# Designing a minibinder against a Mycobacteriaceae DUF4143 protein

This site on a DUF4143 domain-containing protein from Mycobacteriaceae presents an exposed strand edge beside a helix. A binder has to satisfy the strand's backbone hydrogen bonds while fitting its side chains around a mixture of aromatic, polar and charged groups.

The target sequence, which may be one domain of the protein, is: MSAPASAITPGASAAAAVADHLGRFTYRWTNESELQQAIWSVLQSRFVAERERALSRRDRPDFIVDVDGVSVALEVKVAGARNAVLRQLGRYAEHDIVDAIVLASSRRVLAGGIPAAIHGKPVLAIYLGGLL

The starting minibinder, 67 residues long, is: QGKIRVVFLENAKGEPVALAFKMSASREKIIAMMKEAGVSEEQQERVLRAIEANPNKDLLRVPNPGQ

This is the structural model for those sequences.
Amino acid sequence: MSAPASAITPGASAAAAVADHLGRFTYRWTNESELQQAIWSVLQSRFVAERERALSRRDRPDFIVDVDGVSVALEVKVAGARNAVLRQLGRYAEHDIVDAIVLASSRRVLAGGIPAAIHGKPVLAIYLGGLL
Amino acid sequence: QGKIRVVFLENAKGEPVALAFKMSASREKIIAMMKEAGVSEEQQERVLRAIEANPNKDLLRVPNPGQ
């Protein structure tokens, strides 16, 4: 049970469902393509999802995941500066079809610094680990 | 050569593991990945046999016995 969440929204619930499912697995991989393929396979075990769906000429989340009609943009990051990642997620949040955002990162520092909402849309960051 | 295989398996604690590696990955690399995930030696052998028996499959599921 999450905290007594008096304000759980459909977007927040969908983001949590995606994050919870991804977080059940221990991932082993060597590069970003391998991690993305593992995540794709994990997503397909429970959700209807699309890879690399362009929302615009500039905005293409790694995945769009449908959770009972709620659309979650999922971005996978193995590297990159937090501010660049935040700007990217902010662009995704501007699209009406994006109800919530999940950031899955192999870097704990990156996952730990993400706000809970961007442009009023829930954001959930998880650390996937990697080779320990 | 660039094709990626994903293997779903369980570690010794019964926790789910997703391994991803290129089809060209060495046996030693795959074993190292499994050891780092806490996969038992017996399960490692089952996974390696499943890979050998299914050389062209992109996705394999190798549960612990009794599942």

The binder's second strand pairs with target T26 and R28, its first strand lies against the target helix running from S33 to S45, and its first helix reaches target R28 and W29. All structures and binding effects here are computed, and none has been measured. Each candidate is built from, and compared with, the best design so far, called the baseline. Mutations are always in the binder.

## 1. A20G and A37S

A20, in the second strand, pairs its backbone with target R28 and rests against target E34. A37, in the first helix, grazes target T26 and R28. Changing both brings a large predicted loss, and no reliable complex is modelled. Glycine may loosen the pairing strand, though the serine could also contribute.

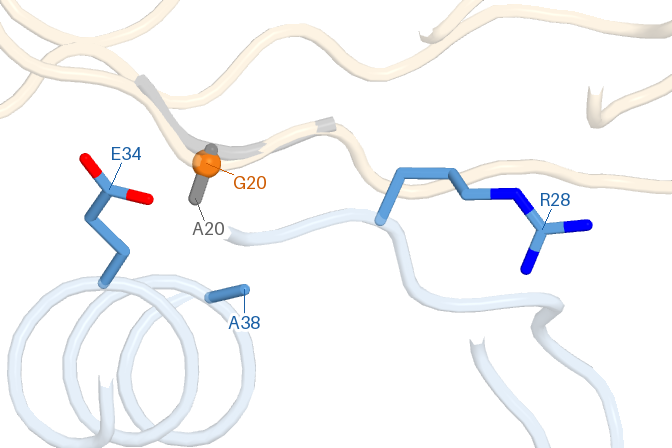
A20G near target R28, E34 and A38, with the old side chain in gray, the new one in orange and target residues in blue. These views use one predicted model apiece and draw its polar contacts as dashes; some don't hold up in repeat predictions, and the text doesn't count them.

## 2. E36F

Helix residue E36 lies against target R28 and hydrogen-bonds to it through its own backbone. The phenylalanine candidate underperforms in silico. The ring touches target R28 and L132, but the hydrogen bond is gone. An acidic residue probably suits the neighboring arginine better than extra nonpolar surface does.

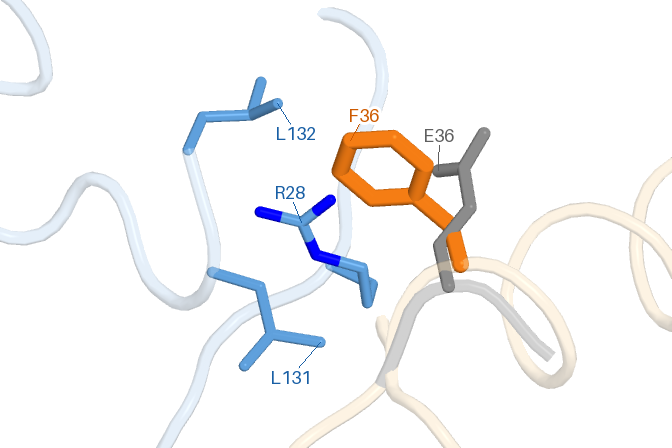
E36F beside target R28, L131 and L132.

## 3. A20R, K22R and K29A

A20 pairs with target R28, the backbone of K22 hydrogen-bonds to target E34, and helix residue K29 brushes target T30. Predicted affinity decreases sharply, leaving no trustworthy binding mode. Arginine might seem a good partner for target E34, but position 20 may lack room for it. The three effects cannot be separated.

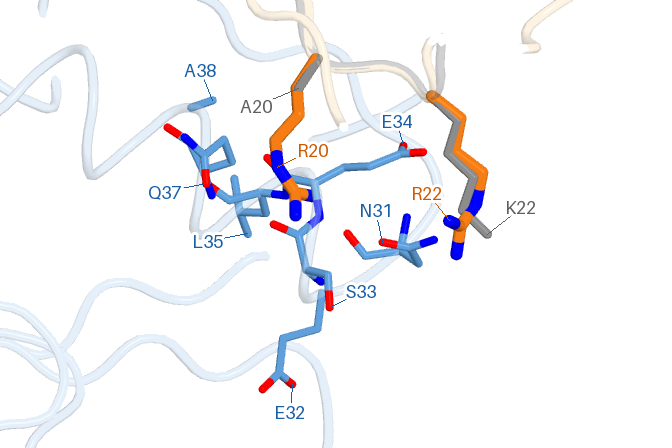
A20R and K22R laid onto the baseline pose, near target S33, E34, Q37 and A38.

## 4. F8P

F8, in the first strand, contacts target F25, S41 and V42. Proline here is predicted to be strongly deleterious, and the binder finds no dependable placement. Besides removing the ring, it eliminates a backbone NH and restricts the chain's angles, which probably distorts the binder's sheet.

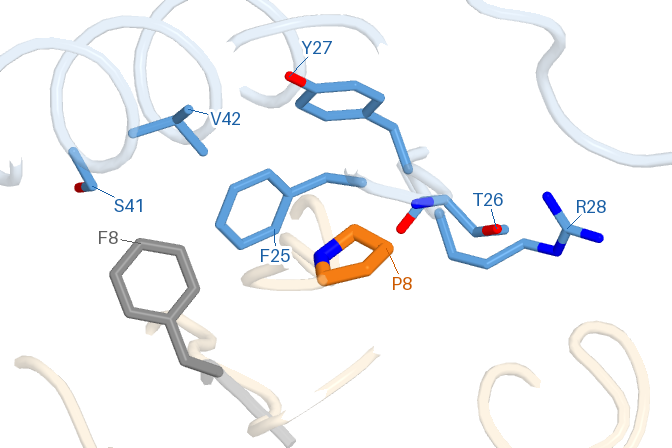
F8P laid onto the baseline pose, near target F25, S41 and V42.

## 5. I4A

I4, also in the first strand, covers target S33, E34 and Q37. Trimming it to alanine gives a predicted loss. Contact with target E34 and Q37 survives, but S33 is out of reach, and binder V6 loses target S41. The branched side chain apparently helps seat the strand along the helix, even among polar neighbors.

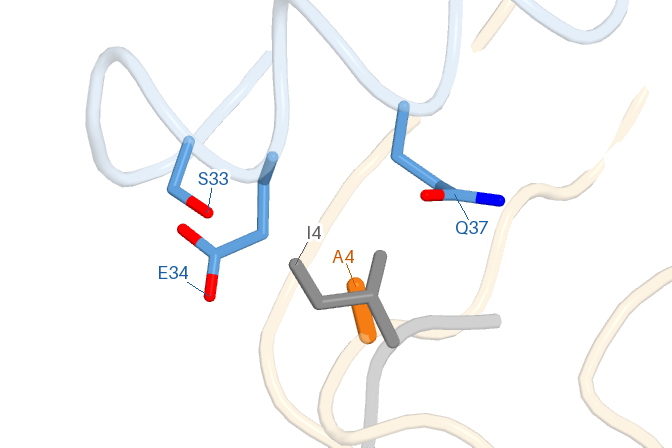
I4A against target S33, E34 and Q37.

## 6. V6T and L19R

V6 sits on target Q37, A38 and S41, while L19, in the second strand, leans on target R28. This candidate underperforms badly in silico and yields no credible complex. Threonine puts a hydroxyl into a nonpolar contact, and arginine brings positive charge toward target R28. Either could be responsible.

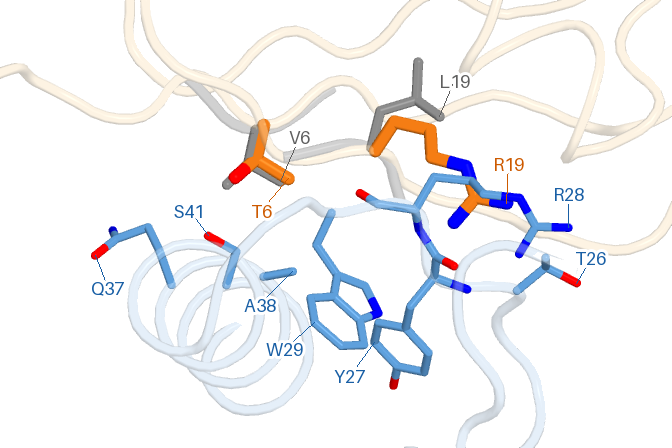
V6T and L19R laid onto the baseline pose, near target R28, Q37, A38 and S41.

## 7. P16A, A20Q and K22N

All three positions belong to the second strand. P16 touches target R24 and F25 and pairs with target T26, A20 pairs with target R28, and K22 hydrogen-bonds to target E34. The result is a large predicted loss, with no settled pose. Crowding at position 20 is again plausible, but the other mutations may share the blame.

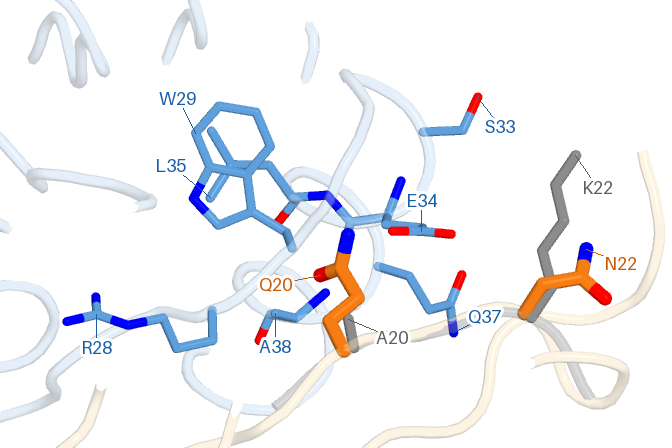
A20Q and K22N laid onto the baseline pose, near target R28, W29, E34 and A38.

## 8. A18M

A18 lies at the center of the strand pairing, with backbone hydrogen bonds to target T26 and R28 and a contact with target Y27. With methionine, predicted affinity decreases. The pairing holds and the side chain also reaches target F25 and V42, but binder V6 loses target S41, and binder F8 loses both S41 and V42. The added bulk seems to wedge the first strand away from the target helix.

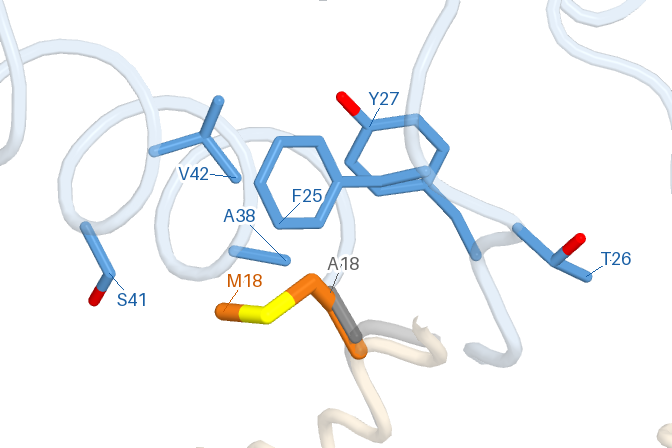
A18M among target F25, Y27, A38 and V42.

## 9. K22T

K22, in the second strand, hydrogen-bonds to target E34 through its backbone. The threonine candidate outperforms the baseline in silico. T22 makes the same bond, so the contacts do not explain the gain; threonine's preference for strand geometry may steady this segment. K22T is carried forward.

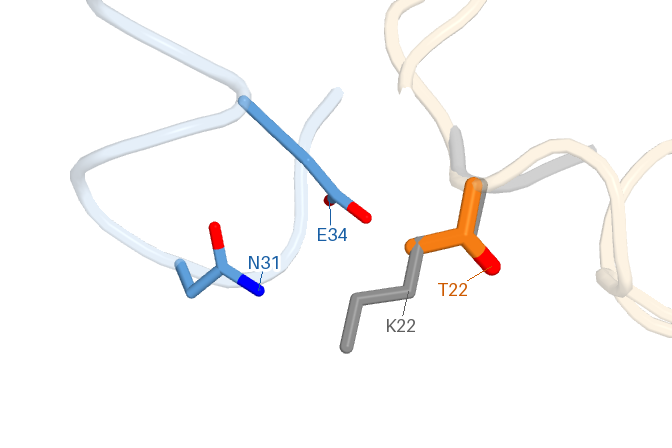
K22T near target N31 and E34.

## 10. P16L and N56D

In the current baseline, P16 touches target F25 and pairs with target T26, while loop residue N56 has no lasting target contact. Together the mutations are predicted to be beneficial. L16 keeps those interactions and adds target R24, D56 makes no steady contact, and binder E36 loses a salt bridge to target R28. Better coverage of R24 could help, but neither mutation is isolated. Both join the baseline.

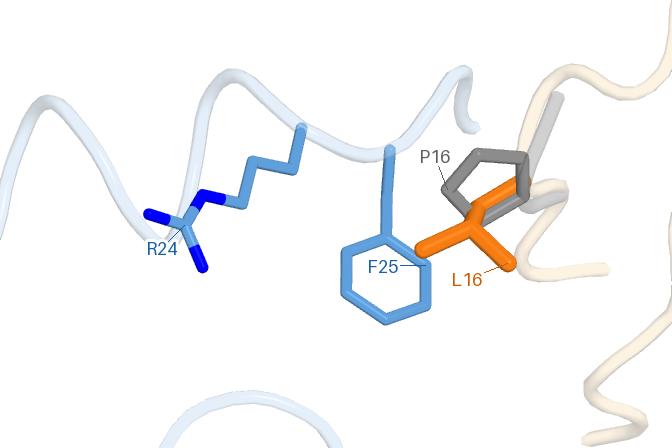
P16L beside target R24 and F25.

## 11. L59Y

L59, in the third strand, only just reaches target S41. Tyrosine is predicted to be deleterious. It makes fuller contact with that serine, so the contacts offer no clear explanation. Leucine may simply fit the binder's own sheet better.

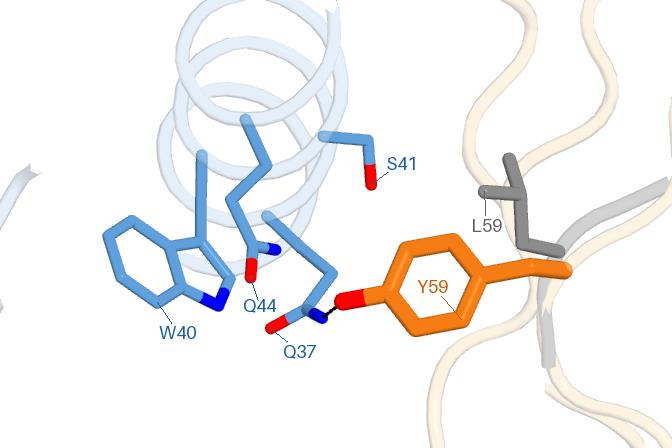
L59Y near target Q37, W40, S41 and Q44.

## 12. A20Q, K29R and A37S

A20 pairs with target R28 and touches target E34. In this baseline, K29 hydrogen-bonds to target T30 and A37 rests on target R28. Predicted affinity decreases steeply, and the binder's placement becomes uncertain. The candidate shares a replaced A20 with several earlier losses, suggesting that alanine matters there, although the helix mutations confound the comparison.

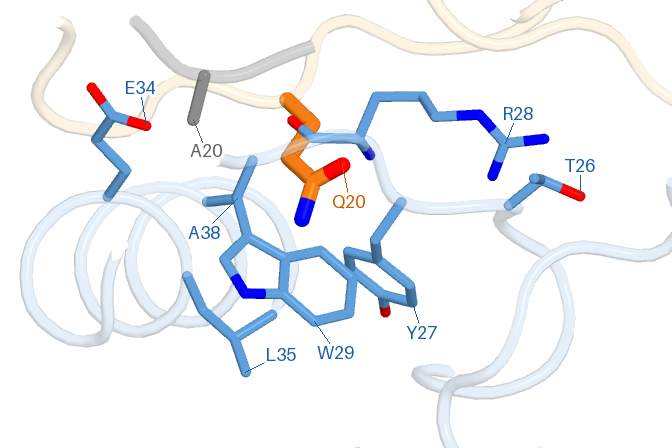
A20Q laid onto the baseline pose, near target Y27, R28, W29 and E34.

## 13. V6W and A20Q

V6 contacts target Q37, A38 and S41, and A20 lies against target E34 on the same helix. Enlarging both produces a large predicted loss with no convincing complex. The space between binder sheet and target helix is probably too tight for one or both side chains.

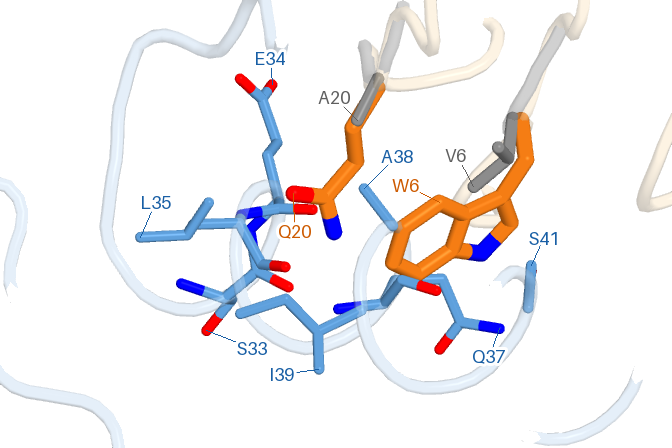
V6W and A20Q laid onto the baseline pose, near target E34, Q37, A38 and S41.

## 14. F8I, L16P and M23K

F8 contacts target F25, S41 and V42. L16 touches target R24 and F25 and pairs with target T26, while loop residue M23 has no steady target contact. The combination brings a predicted gain. I8 touches only target F25, the restored P16 keeps the leucine's contacts, K23 does not engage the target, and binder A37 eases off target R28.

Unlike proline at position 8, isoleucine favors a strand, and lysine may suit the loop better than methionine. No single mutation can be credited, but neither a ring at 8 nor leucine at 16 appears essential. All three are carried forward.

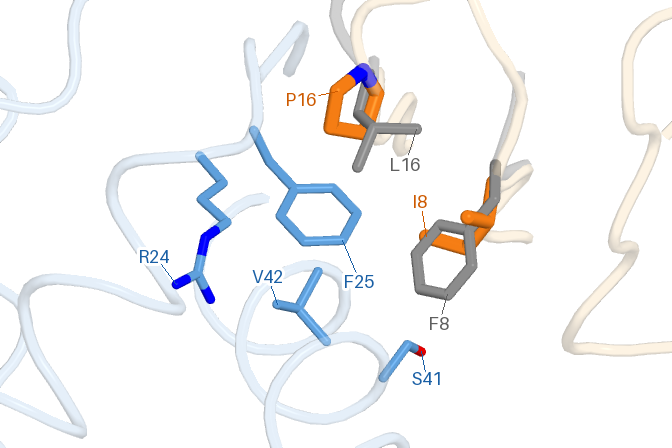
F8I and L16P near target R24, F25, S41 and V42.

## 15. L19Y and R61S

L19 leans on target R28, and R61, in the third strand, skims target S41 and S45. This candidate underperforms by a wide margin in silico. Y19 still touches target R28, while S61 loses touch with the target. Binder V17 gains target T26, but P16 loses target R24, and E36 loses both its hydrogen bond and its packing with target R28. The ring may disturb the arginine's seat, though R61S could also matter.

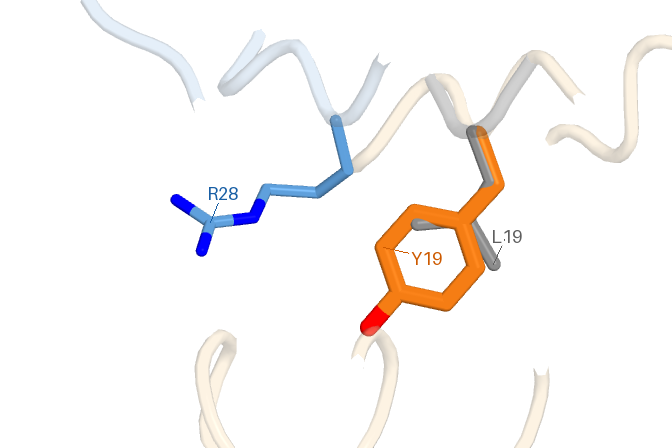
L19Y beside target R28.

## 16. A37R

Helix residue A37 makes only slight contact with target R28. Arginine here is predicted to be strongly deleterious. It hydrogen-bonds to the backbone of target Y27, and binder I8 gains target S41, but the new positive charge sits close to target R28. Binder E36 loses its hydrogen bond and packing with that arginine. Repulsion and crowding probably outweigh the added contacts.

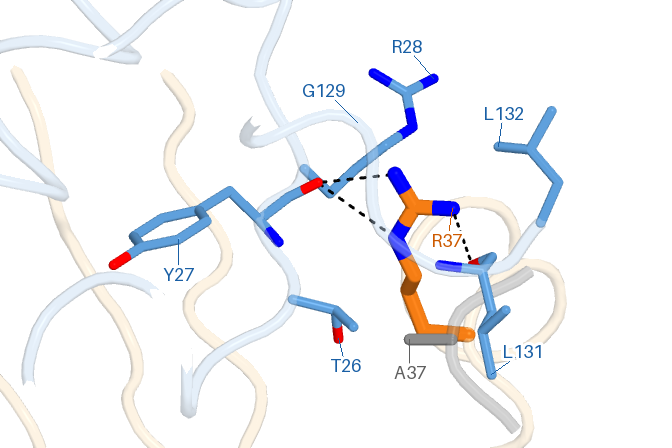
A37R near target Y27, R28, L131 and L132.

## 17. T22R, M33L and L59N

T22 makes a backbone hydrogen bond to target E34, helix residue M33 spans target R28 and W29, and L59 grazes target S41. With all three changed, predicted affinity decreases. R22 keeps the backbone bond, N59 hydrogen-bonds to target S41, and binder I8 also reaches that serine, but L33 no longer touches target W29. Leucine's shorter reach may be costly, as may giving up the favorable threonine; the effects are not separated.

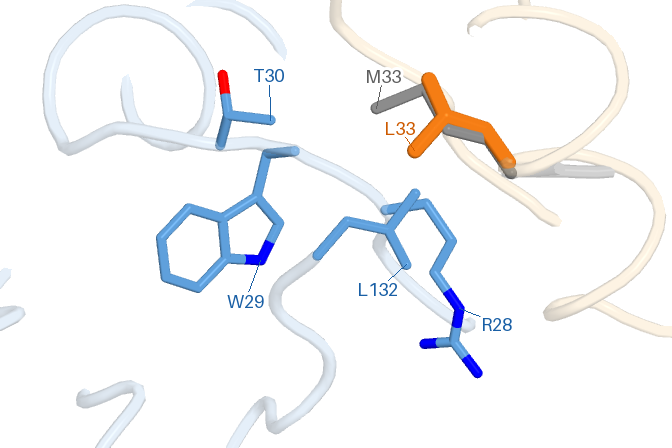
M33L near target R28, W29 and T30.

## 18. F21Y and A37R

F21, in the second strand, lightly touches target E34, and A37 lightly touches target R28. The pair gives a large predicted loss. Y21 remains marginal, and binder T22 gains a further hydrogen bond to target E34. R37 bonds to the backbone of target Y27 and presses against target R28 and L131, again bringing like charges together, while binder E36 loses its hold on R28. Since A37R alone behaves similarly, it is the likely cause.

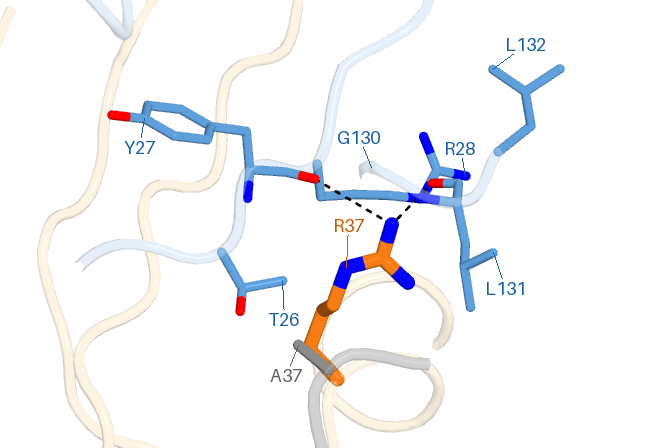
A37R beside target Y27, R28, G130 and L131.

## What this target wants

The best design is candidate 14, which carries F8I, K22T, M23K and N56D relative to the start. It substantially outperforms the starting design in silico, and its interface is modelled with confidence.

Its sequence is: QGKIRVVILENAKGEPVALAFTKSASREKIIAMMKEAGVSEEQQERVLRAIEANPDKDLLRVPNPGQ

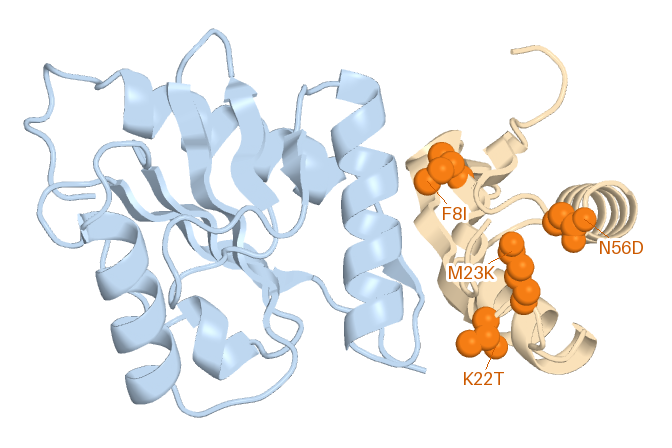
The final complex, with the target in pale blue, the binder in pale orange and side chains that differ from the start as orange spheres.

The predictions favor an intact strand pairing, with binder P16, A18 and A20 hydrogen-bonded to the backbone of target T26 and R28. Alanine is preferred to methionine at 18. It is also the safest choice at 20, where every replacement accompanies a large predicted loss, though none is tested alone. Position 16 accommodates proline or leucine, and threonine is favored at 22, where the backbone meets target E34.

On the first strand, the predictions favor branched nonpolar side chains: I4 and V6 against the target helix, and I8 against target F25. Alanine at 4 and proline at 8 are best avoided, as is tyrosine in place of L59 on the third strand.

Around target R28, the favored binder residues are nonpolar L19, a flexible M33 that also reaches target W29, acidic E36 and small A37. The main things to avoid are positive charge beside that arginine and bulk that displaces existing interactions, since new contacts repeatedly accompany lower predicted affinity at this site.